Biochemist: The target is the 50S ribosomal protein L7ae-like protein from Eubacteriales: MDFKIRAGARVVGLKQSLRAIRDGLAAEVYLADDAQQSVRTPVLNLCAEKGIEPVHVPTMASLGKACGISVGASVAVSLKN

The starting antibody Fv, numbered sequentially along each chain, is: VH: DVQLQESGPGLVKPSQSLSLTCTVTGYSITRFSLSNWIRQFPGNKLEWMGYITNSGSTSYNPSLKSRISITRDTSKNQFFLQLNSVTTEDTATYYCAIFVKSSSYWGQGTLVTVSA VL: DIVLTQSPTIMSVSPGEKVTLTCSASSSIEFGFLYWYQQKPGSSPKVWIYSNSKLASGVPARFSGSGSGTSYSLTISSMEAEDAASYFCLQNGADPDTFGGGTKLELK

Structure prediction before any mutation:
């Protein structure tokens, strides 16, 4: 069972994801369980402040695949319309 | 109303383990939150020790990583601190805290003294 | 670790005076990850200012927060007796979360 995040309505990576969350543009936040703590810490702290529960993805490989990219992803955000 | 209360022994001998319980009322720890342990040393310096999320994942201060364990019991709405191999430098007031939606909810703190 | 330095360690002010507390970071903090806590003797810390400049619920309007990068301030426009407390900055944008050493604000 694979899920996918639409390429045209998403951002991938820490800085773009934090900006989208802070600006109120995030519909869903996806966070890989095996991502480095340097990524997980600011994402979890900002999500807690905003009251947005992140979707837990078991691995960076799975999140990268869901984003349609050839490398792993640590965090991604689907954008509101 | 969200309330947190620390409990556990106030005196621990060097080389033993420190174990504390945080009992939470008014908020389920299965709802999104970061459940934290924070300690305050004599002289008022504060140190973040670590947290456990509502899904059970943990993050620890690297300075404590080899000695710290944070766990939870969702059926009792409690989360726990274990700090192994303590020394007198671990003497502090220990707080549990939950951070949710720009709010922070803290227990009253419990003093733990490490002494022979 | 990001080291937060607060100075002075103790500040005594008269009622009605403007107060400025500072917090300096050893490296730049991503915007929105600087907090201020107030702690009175015998009580746990309370979040006072979050996300660099937003007042927590119930915090009087005489308080404000400002700053970015490595330099941050908490300001009280007019000191009141109830403002006497210790104030700590916290950053949670870089692992691990770190607190400043605190400034004890006393009423003269």
């Amino acid at each position: 069972m694979d899920f996918k995040i639409r390429a045209g309505a998403r951002v991938v990576g820490l800085k773009q994801s934090l900006r989208a969350i802070r600006d109120g543009l995030a519909a869903e936040v996806y966070l890989a369980d095996d991502a480095q703590q340097s990524v997980r810490t600011p994402v979890l702290n900002l999500c807690a402040e905003k009251g947005i529960e992140p979707v837990h993805v078991p691995t960076m490989a799975s999140l990268g695949k869901a984003c349609g990219i050839s490398v792993g992803a640590s965090v991604a955000v689907s954008l509101k319309n | 109303d969200v309330q947190l209360q620390e409990s556990g022994p106030g005196l621990v001998k060097p080389s033993q383990s420190l174990s504390l319980t945080c009992t939470v009322t008014g908020y389920s720890i299965t709802r999104f939150s970061l459940s934290n342990w924070i300690r305050q040393f004599p002289g008022n310096k504060l140190e973040w020790m670590g947290y456990i999320t509502n899904s059970g994942s943990t993050s620890y201060n690297p300075s404590l990583k080899s000695r710290i364990s944070i766990t939870r019991d969702t059926s009792k709405n409690q989360f726990f601190l274990q700090l192994n191999s303590v020394t007198t430098e671990d003497t502090a007031t220990y707080y549990c805290a939950i951070f949710v939606k720009s709010s922070s909810y803290w227990g009253q703190g419990t003093l733990v003294t490490v002494s022979a | 670790d990001i080291v937060l330095t607060q100075s002075p360690t103790i500040m005594s002010v008269s009622p009605g005076e403007k107060v400025t507390l500072t917090c300096s970071a050893s490296s730049s903090i991503e915007f929105g990850f600087l907090y201020w806590y107030q702690q009175k003797p015998g009580s746990s810390p309370k979040v006072w200012i979050y996300s660099n400049s937003k007042l927590a619920s119930g915090v009087p309007a005489r308080f404000s927060g400002s700053g970015s990068g490595t330099s941050y301030s908490l300001t009280i426009s007019s000191m009141e007796a109830e403002d006497a407390a210790s104030y700590f900055c916290l950053q949670n944008g870089a692992d691990p979360d770190t607190f400043g050493g605190g400034t004890k604000l006393e009423l003269k």

Structural biologist: All structures and binding outcomes here are in silico predictions, not measurements.

Biochemist: The first design combines S to N at position 102 of VH with Y to E at position 35 of VL. What happens?

Structural biologist: VH S102 grazes target A48 and E49, while VL Y35 hydrogen-bonds to that same E49. The pair is predicted to impair binding severely, and no reliable complex emerges. Replacing a hydrogen-bond donor with an acid beside a glutamate probably causes repulsion, though the two mutations' effects cannot be separated.

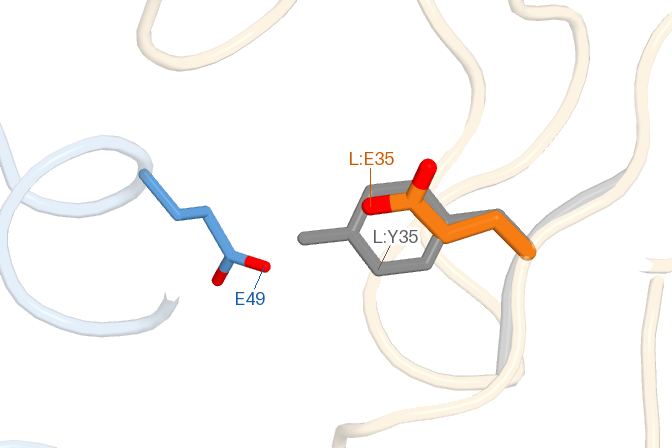
Y to E at VL position 35, overlaid on the parent's pose, with the old side chain gray, the new one orange and target E49 blue. Dashes in these pictures mark polar contacts in a single prediction; a bond that most other predictions lack is treated as absent in the text.

Biochemist: What about Y to T at position 51 of VH?

Structural biologist: This CDR-H2 tyrosine rests against target L44. The design underperforms badly in silico, with no dependable binding mode. Threonine is probably too short to cover the surface that the ring reaches.

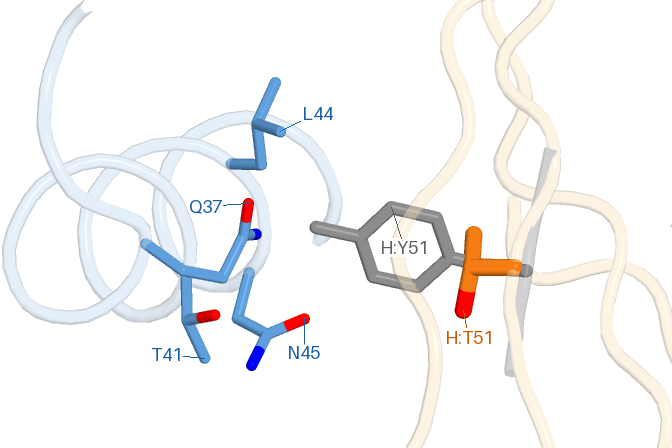
Y to T at VH position 51, overlaid on the parent's pose, with target Q37, T41, L44 and N45.

Biochemist: And E to A at position 30 of VL?

Structural biologist: VL E30, in CDR-L1, only brushes target K15, L18 and R22. Its replacement is predicted to be strongly deleterious, leaving the antibody's placement uncertain. Such light contacts hardly explain that, but the acid may supply a longer-range attraction to the lysine and arginine.

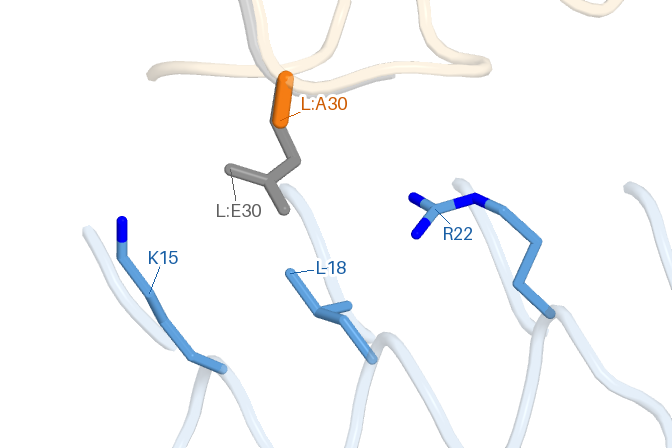
E to A at VL position 30, overlaid on the parent's pose, with target K15, L18 and R22.

Biochemist: How does N to D at position 92 of VL fare?

Structural biologist: This CDR-L3 asparagine lies against target N45 and hydrogen-bonds to it through its backbone. The mutation is predicted to impair binding greatly, and there is no trustworthy structure to inspect. Aspartate has the same backbone and nearly the same shape, so the likely cost is putting a charge in a sheltered spot suited to a neutral amide.

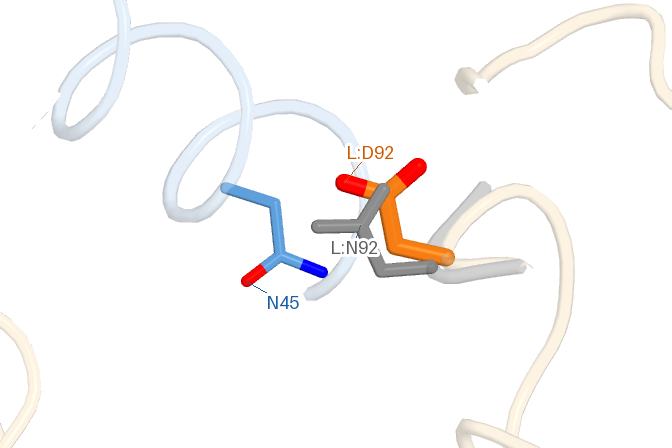
N to D at VL position 92, overlaid on the parent's pose, with target N45.

Biochemist: What does D to E at position 95 of VL do?

Structural biologist: VL D95, also in CDR-L3, touches target T41 and hydrogen-bonds to it. This design outperforms in silico and becomes the parent sequence. Glutamate keeps both interactions, and its extra methylene may let the chains settle differently. VH Y51 now meets target T41, the VH T58 backbone bonds to target Q37, and VL F31 shifts its packing from target R22 to K15. Meanwhile, VH L34 loses its hold on target N45 and A48.

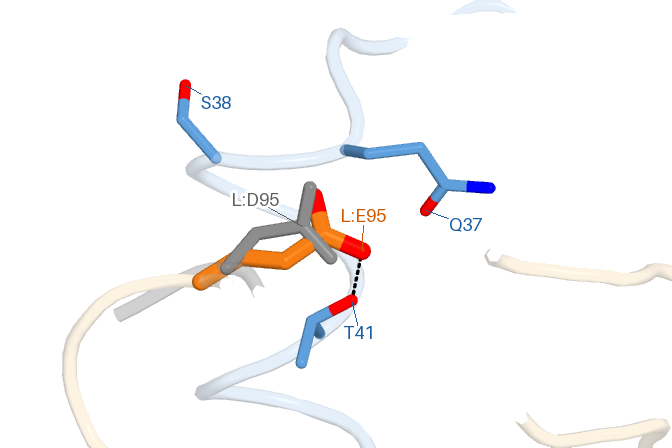
D to E at VL position 95, with target Q37, S38 and T41.

Biochemist: And S to R at position 55 of VH?

Structural biologist: The serine, in CDR-H2, only just reaches target H56. Arginine is predicted to improve binding and joins the parent sequence. It lies against target H56 and forms a salt bridge with target D33, although VH N54 loses its hydrogen bond to target E53. Both reach and positive charge plausibly help.

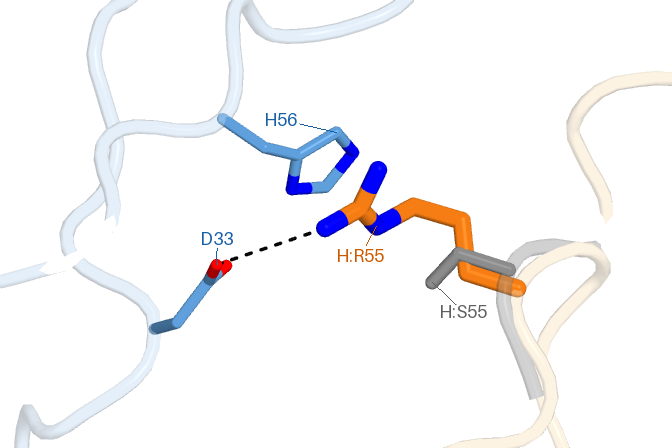
S to R at VH position 55, with target D33 and H56.

Biochemist: What follows from G to V at position 93 of VL?

Structural biologist: This CDR-L3 glycine has a glancing contact with target P42. Valine is predicted to be deleterious, so glycine stays. The larger residue gains no firmer contact with the proline, and VL S51 loses a hydrogen bond to target R22. A branched side chain may constrain a loop that relies on glycine's freedom.

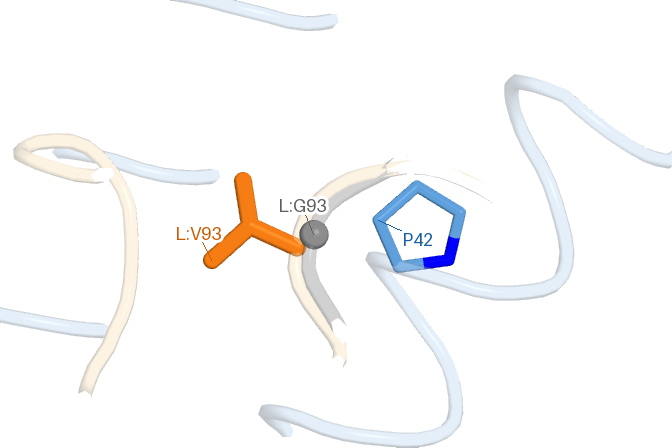
G to V at VL position 93, with target P42.

Biochemist: How about F to M at position 31 of VL?

Structural biologist: The CDR-L1 ring spans target K15, L18 and R19, while its backbone bonds to target R22. The mutation is predicted to be neutral and is not kept. Methionine retains the backbone bond and leans on that arginine instead. VL G32 and Y35 lose their bonds to it, and VL Y35 stops packing against target E49. A flexible hydrophobic side chain seems to offer a comparable fit.

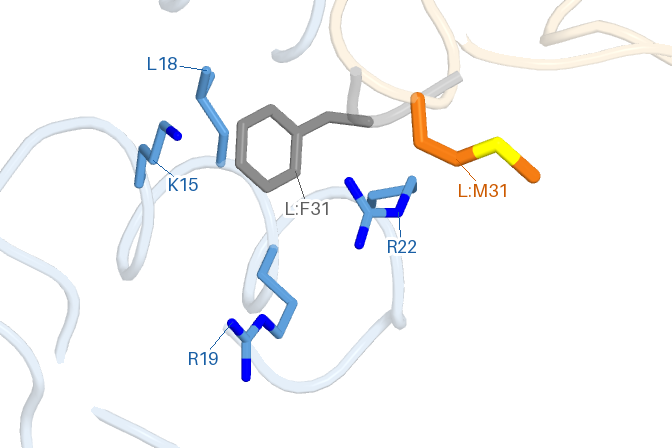
F to M at VL position 31, with target K15, L18, R19 and R22.

Biochemist: What if S to L at position 59 of VH comes with Y to N at position 35 of VL?

Structural biologist: VH S59 contacts target Q37. VL Y35 hydrogen-bonds to target R22 and E49 and rests against the latter. Predicted binding is about unchanged, and the parent sequence stands. The leucine covers target Q37, R40, T41 and L44, whereas the asparagine makes no lasting contact. VH Y51 also rearranges, bonding to target N45 and the backbone of T41. Gains around the leucine may offset the missing tyrosine, but neither mutation is isolated.

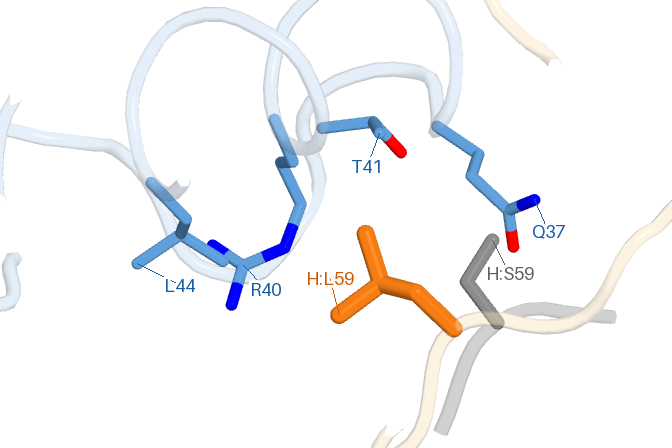
S to L at VH position 59, with target Q37, R40, T41 and L44.

Biochemist: And Y to D at position 35 of VL, alone?

Structural biologist: Again, the CDR-L1 tyrosine links target R22 and E49. Aspartate is predicted to be highly deleterious, giving no convincing complex. Like the earlier design with glutamate here, this suggests that an acid is unwelcome beside target E49.

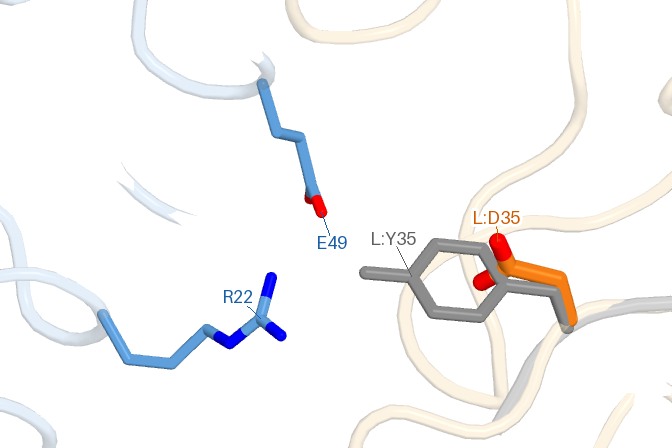
Y to D at VL position 35, overlaid on the parent's pose, with target R22 and E49.

Biochemist: What about Y to N at position 35 with S to Y at position 51, both in VL?

Structural biologist: VL Y35 bonds to target R22 and E49, and VL S51, in CDR-L2, bonds to the same arginine. In silico, this design underperforms by a wide margin. The new tyrosine contacts target L46 and E49, but the asparagine finds no stable partner. Backbone bonds from VL F31 and G32 to target R22 vanish, as does the bond from VL E95 to target T41. The asparagine is tolerated alongside VH L59, so the trouble may be the added bulk, the absence of that leucine, or both.

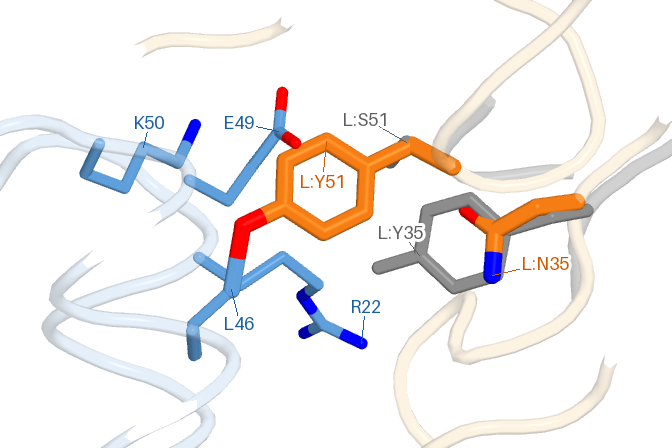
S to Y at VL position 51 and Y to N at VL position 35, with target R22, L46, E49 and K50.

Biochemist: How does F to V at position 32 of VH turn out?

Structural biologist: This CDR-H1 ring nestles among target L44, C47, A48, I52, E53 and P54, where a helix runs into a loop. Valine is predicted to impair binding sharply, and the antibody cannot be placed reliably. Though hydrophobic, it is probably too small to fill that patch.

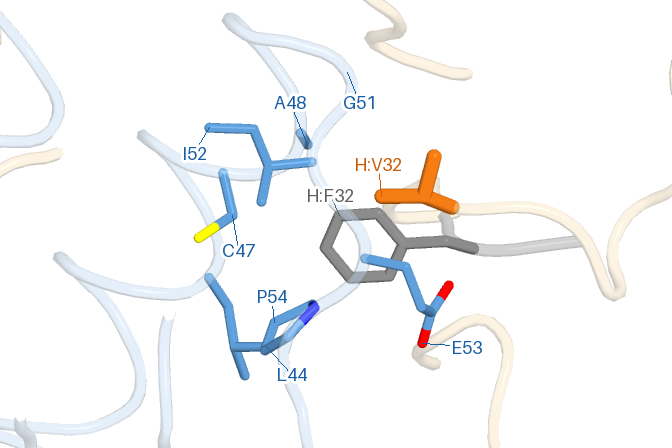
F to V at VH position 32, overlaid on the parent's pose, with target L44, C47, A48, G51, I52, E53 and P54.

Biochemist: And F to N at position 99 of VH, with D to S at position 97 of VL?

Structural biologist: VH F99, in CDR-H3, skims target A48, and VL D97, in CDR-L3, skims target T41 and N45. Together the mutations are predicted to be beneficial, and both enter the parent sequence. The asparagine still only grazes target A48, and the serine target N45. VL F31 gains packing against target R22, while VL F31, G32 and Y35 lose their hydrogen bonds to it. These contacts do not explain the gain, and neither mutation can take sole credit.

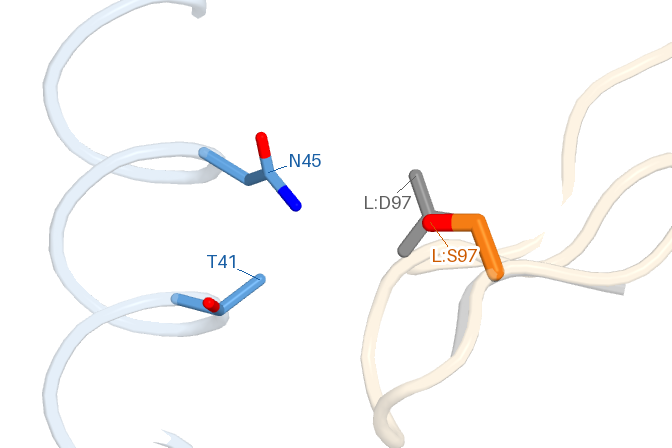
D to S at VL position 97, with target T41 and N45.

Biochemist: What comes of N to D at position 54 with S to P at position 57, both in VH?

Structural biologist: These CDR-H2 residues lightly touch target E53 and R40, respectively. The design performs on a par with the parent sequence in silico and is not adopted. The aspartate sits near the like charge of target E53, the proline has no persistent contact, and VL F31 slips off target R22. Both positions may be too peripheral to matter much.

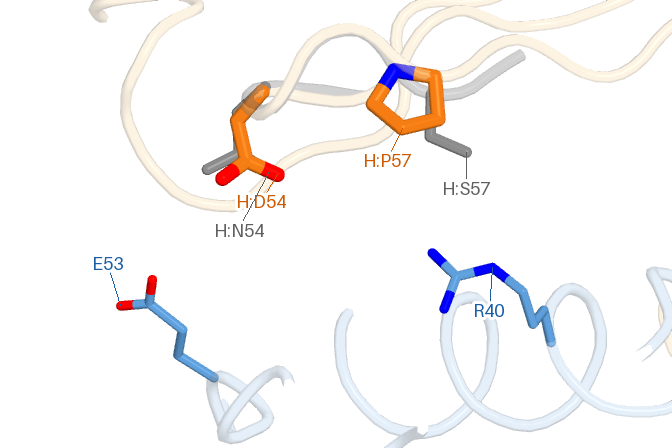
N to D at VH position 54 and S to P at VH position 57, with target R40 and E53.

Biochemist: How about E to M at position 95 of VL?

Structural biologist: The glutamate lies against target T41 and hydrogen-bonds to it. Methionine is predicted to be neutral, so glutamate remains. The packing survives without that bond, VH S59 gains a bond to target T41, and VH T58 loses its backbone bond to target Q37. Since methionine matches glutamate, which outperforms aspartate, length may count for more than charge here.

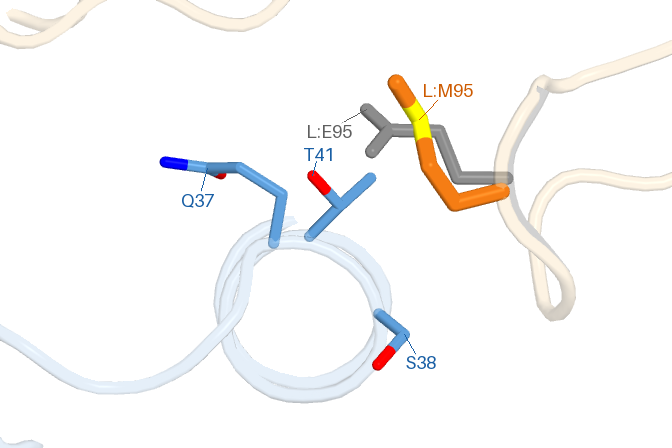
E to M at VL position 95, with target Q37, S38 and T41.

Biochemist: And N to D at position 54 of VH by itself?

Structural biologist: The asparagine makes marginal contact with target E53. Predicted binding hardly moves, and the parent sequence is retained. The two acids again lie close, perhaps with enough water around them to soften the repulsion.

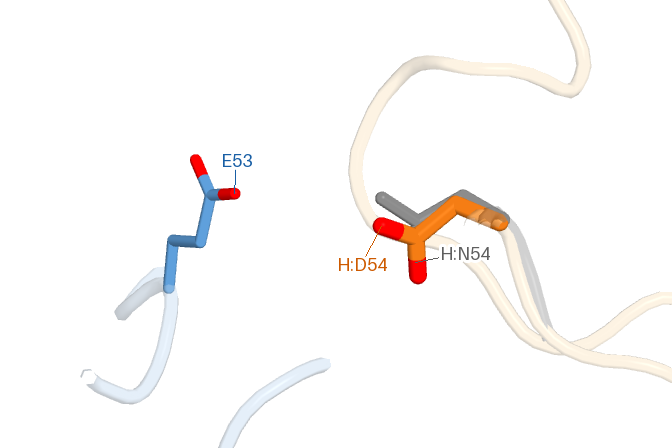
N to D at VH position 54, with target E53.

Biochemist: Which design is best overall?

Structural biologist: It carries S to R at position 55 and F to N at position 99 of VH, plus D to E at position 95 and D to S at position 97 of VL. It far outperforms the starting antibody in silico, with a confidently modelled interface. Its sequence is: VH: DVQLQESGPGLVKPSQSLSLTCTVTGYSITRFSLSNWIRQFPGNKLEWMGYITNRGSTSYNPSLKSRISITRDTSKNQFFLQLNSVTTEDTATYYCAINVKSSSYWGQGTLVTVSA VL: DIVLTQSPTIMSVSPGEKVTLTCSASSSIEFGFLYWYQQKPGSSPKVWIYSNSKLASGVPARFSGSGSGTSYSLTISSMEAEDAASYFCLQNGAEPSTFGGGTKLELK

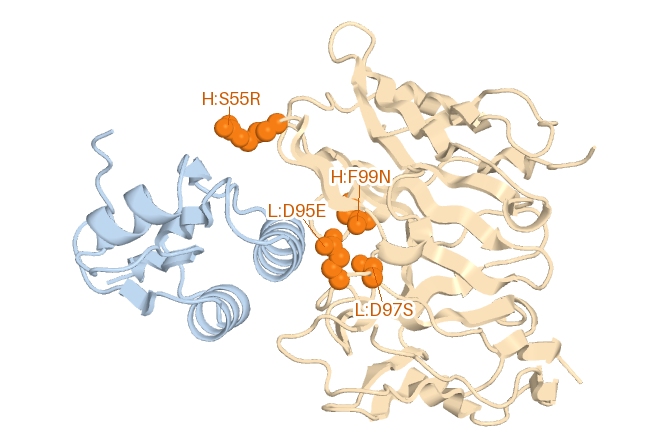
The whole final complex, with the target pale blue, the binder pale orange and side chains that differ from the start as orange spheres.

Biochemist: So what does this target want from a binder?

Structural biologist: The predictions favor large aromatic side chains along the target helix around T41 to E49. VH F32 covers the patch by target L44 and I52, VH Y51 meets target T41, and VL Y35 bonds to target E49. They also favor a neutral amide at VL 92, against target N45, and an acid at VL 30, which forms a salt bridge with target K15 in the final model. VL F33 and the VH K101 backbone make contacts too, but their importance is untested.

Longer side chains are favored at VL 95, where glutamate or methionine serves, and at VH 55, where arginine still lies against target H56 in the final model, though its salt bridge does not persist. VL 31 accepts phenylalanine or methionine, and VH 54 asparagine or aspartate. VH N99 and VL S97 are supported only as a pair.

The predictions argue against shrinking VH F32 or Y51, trimming VL E30 to alanine, putting an acid at VL 35 or 92, replacing VL G93 with valine, or pairing tyrosine at VL 51 with asparagine at VL 35.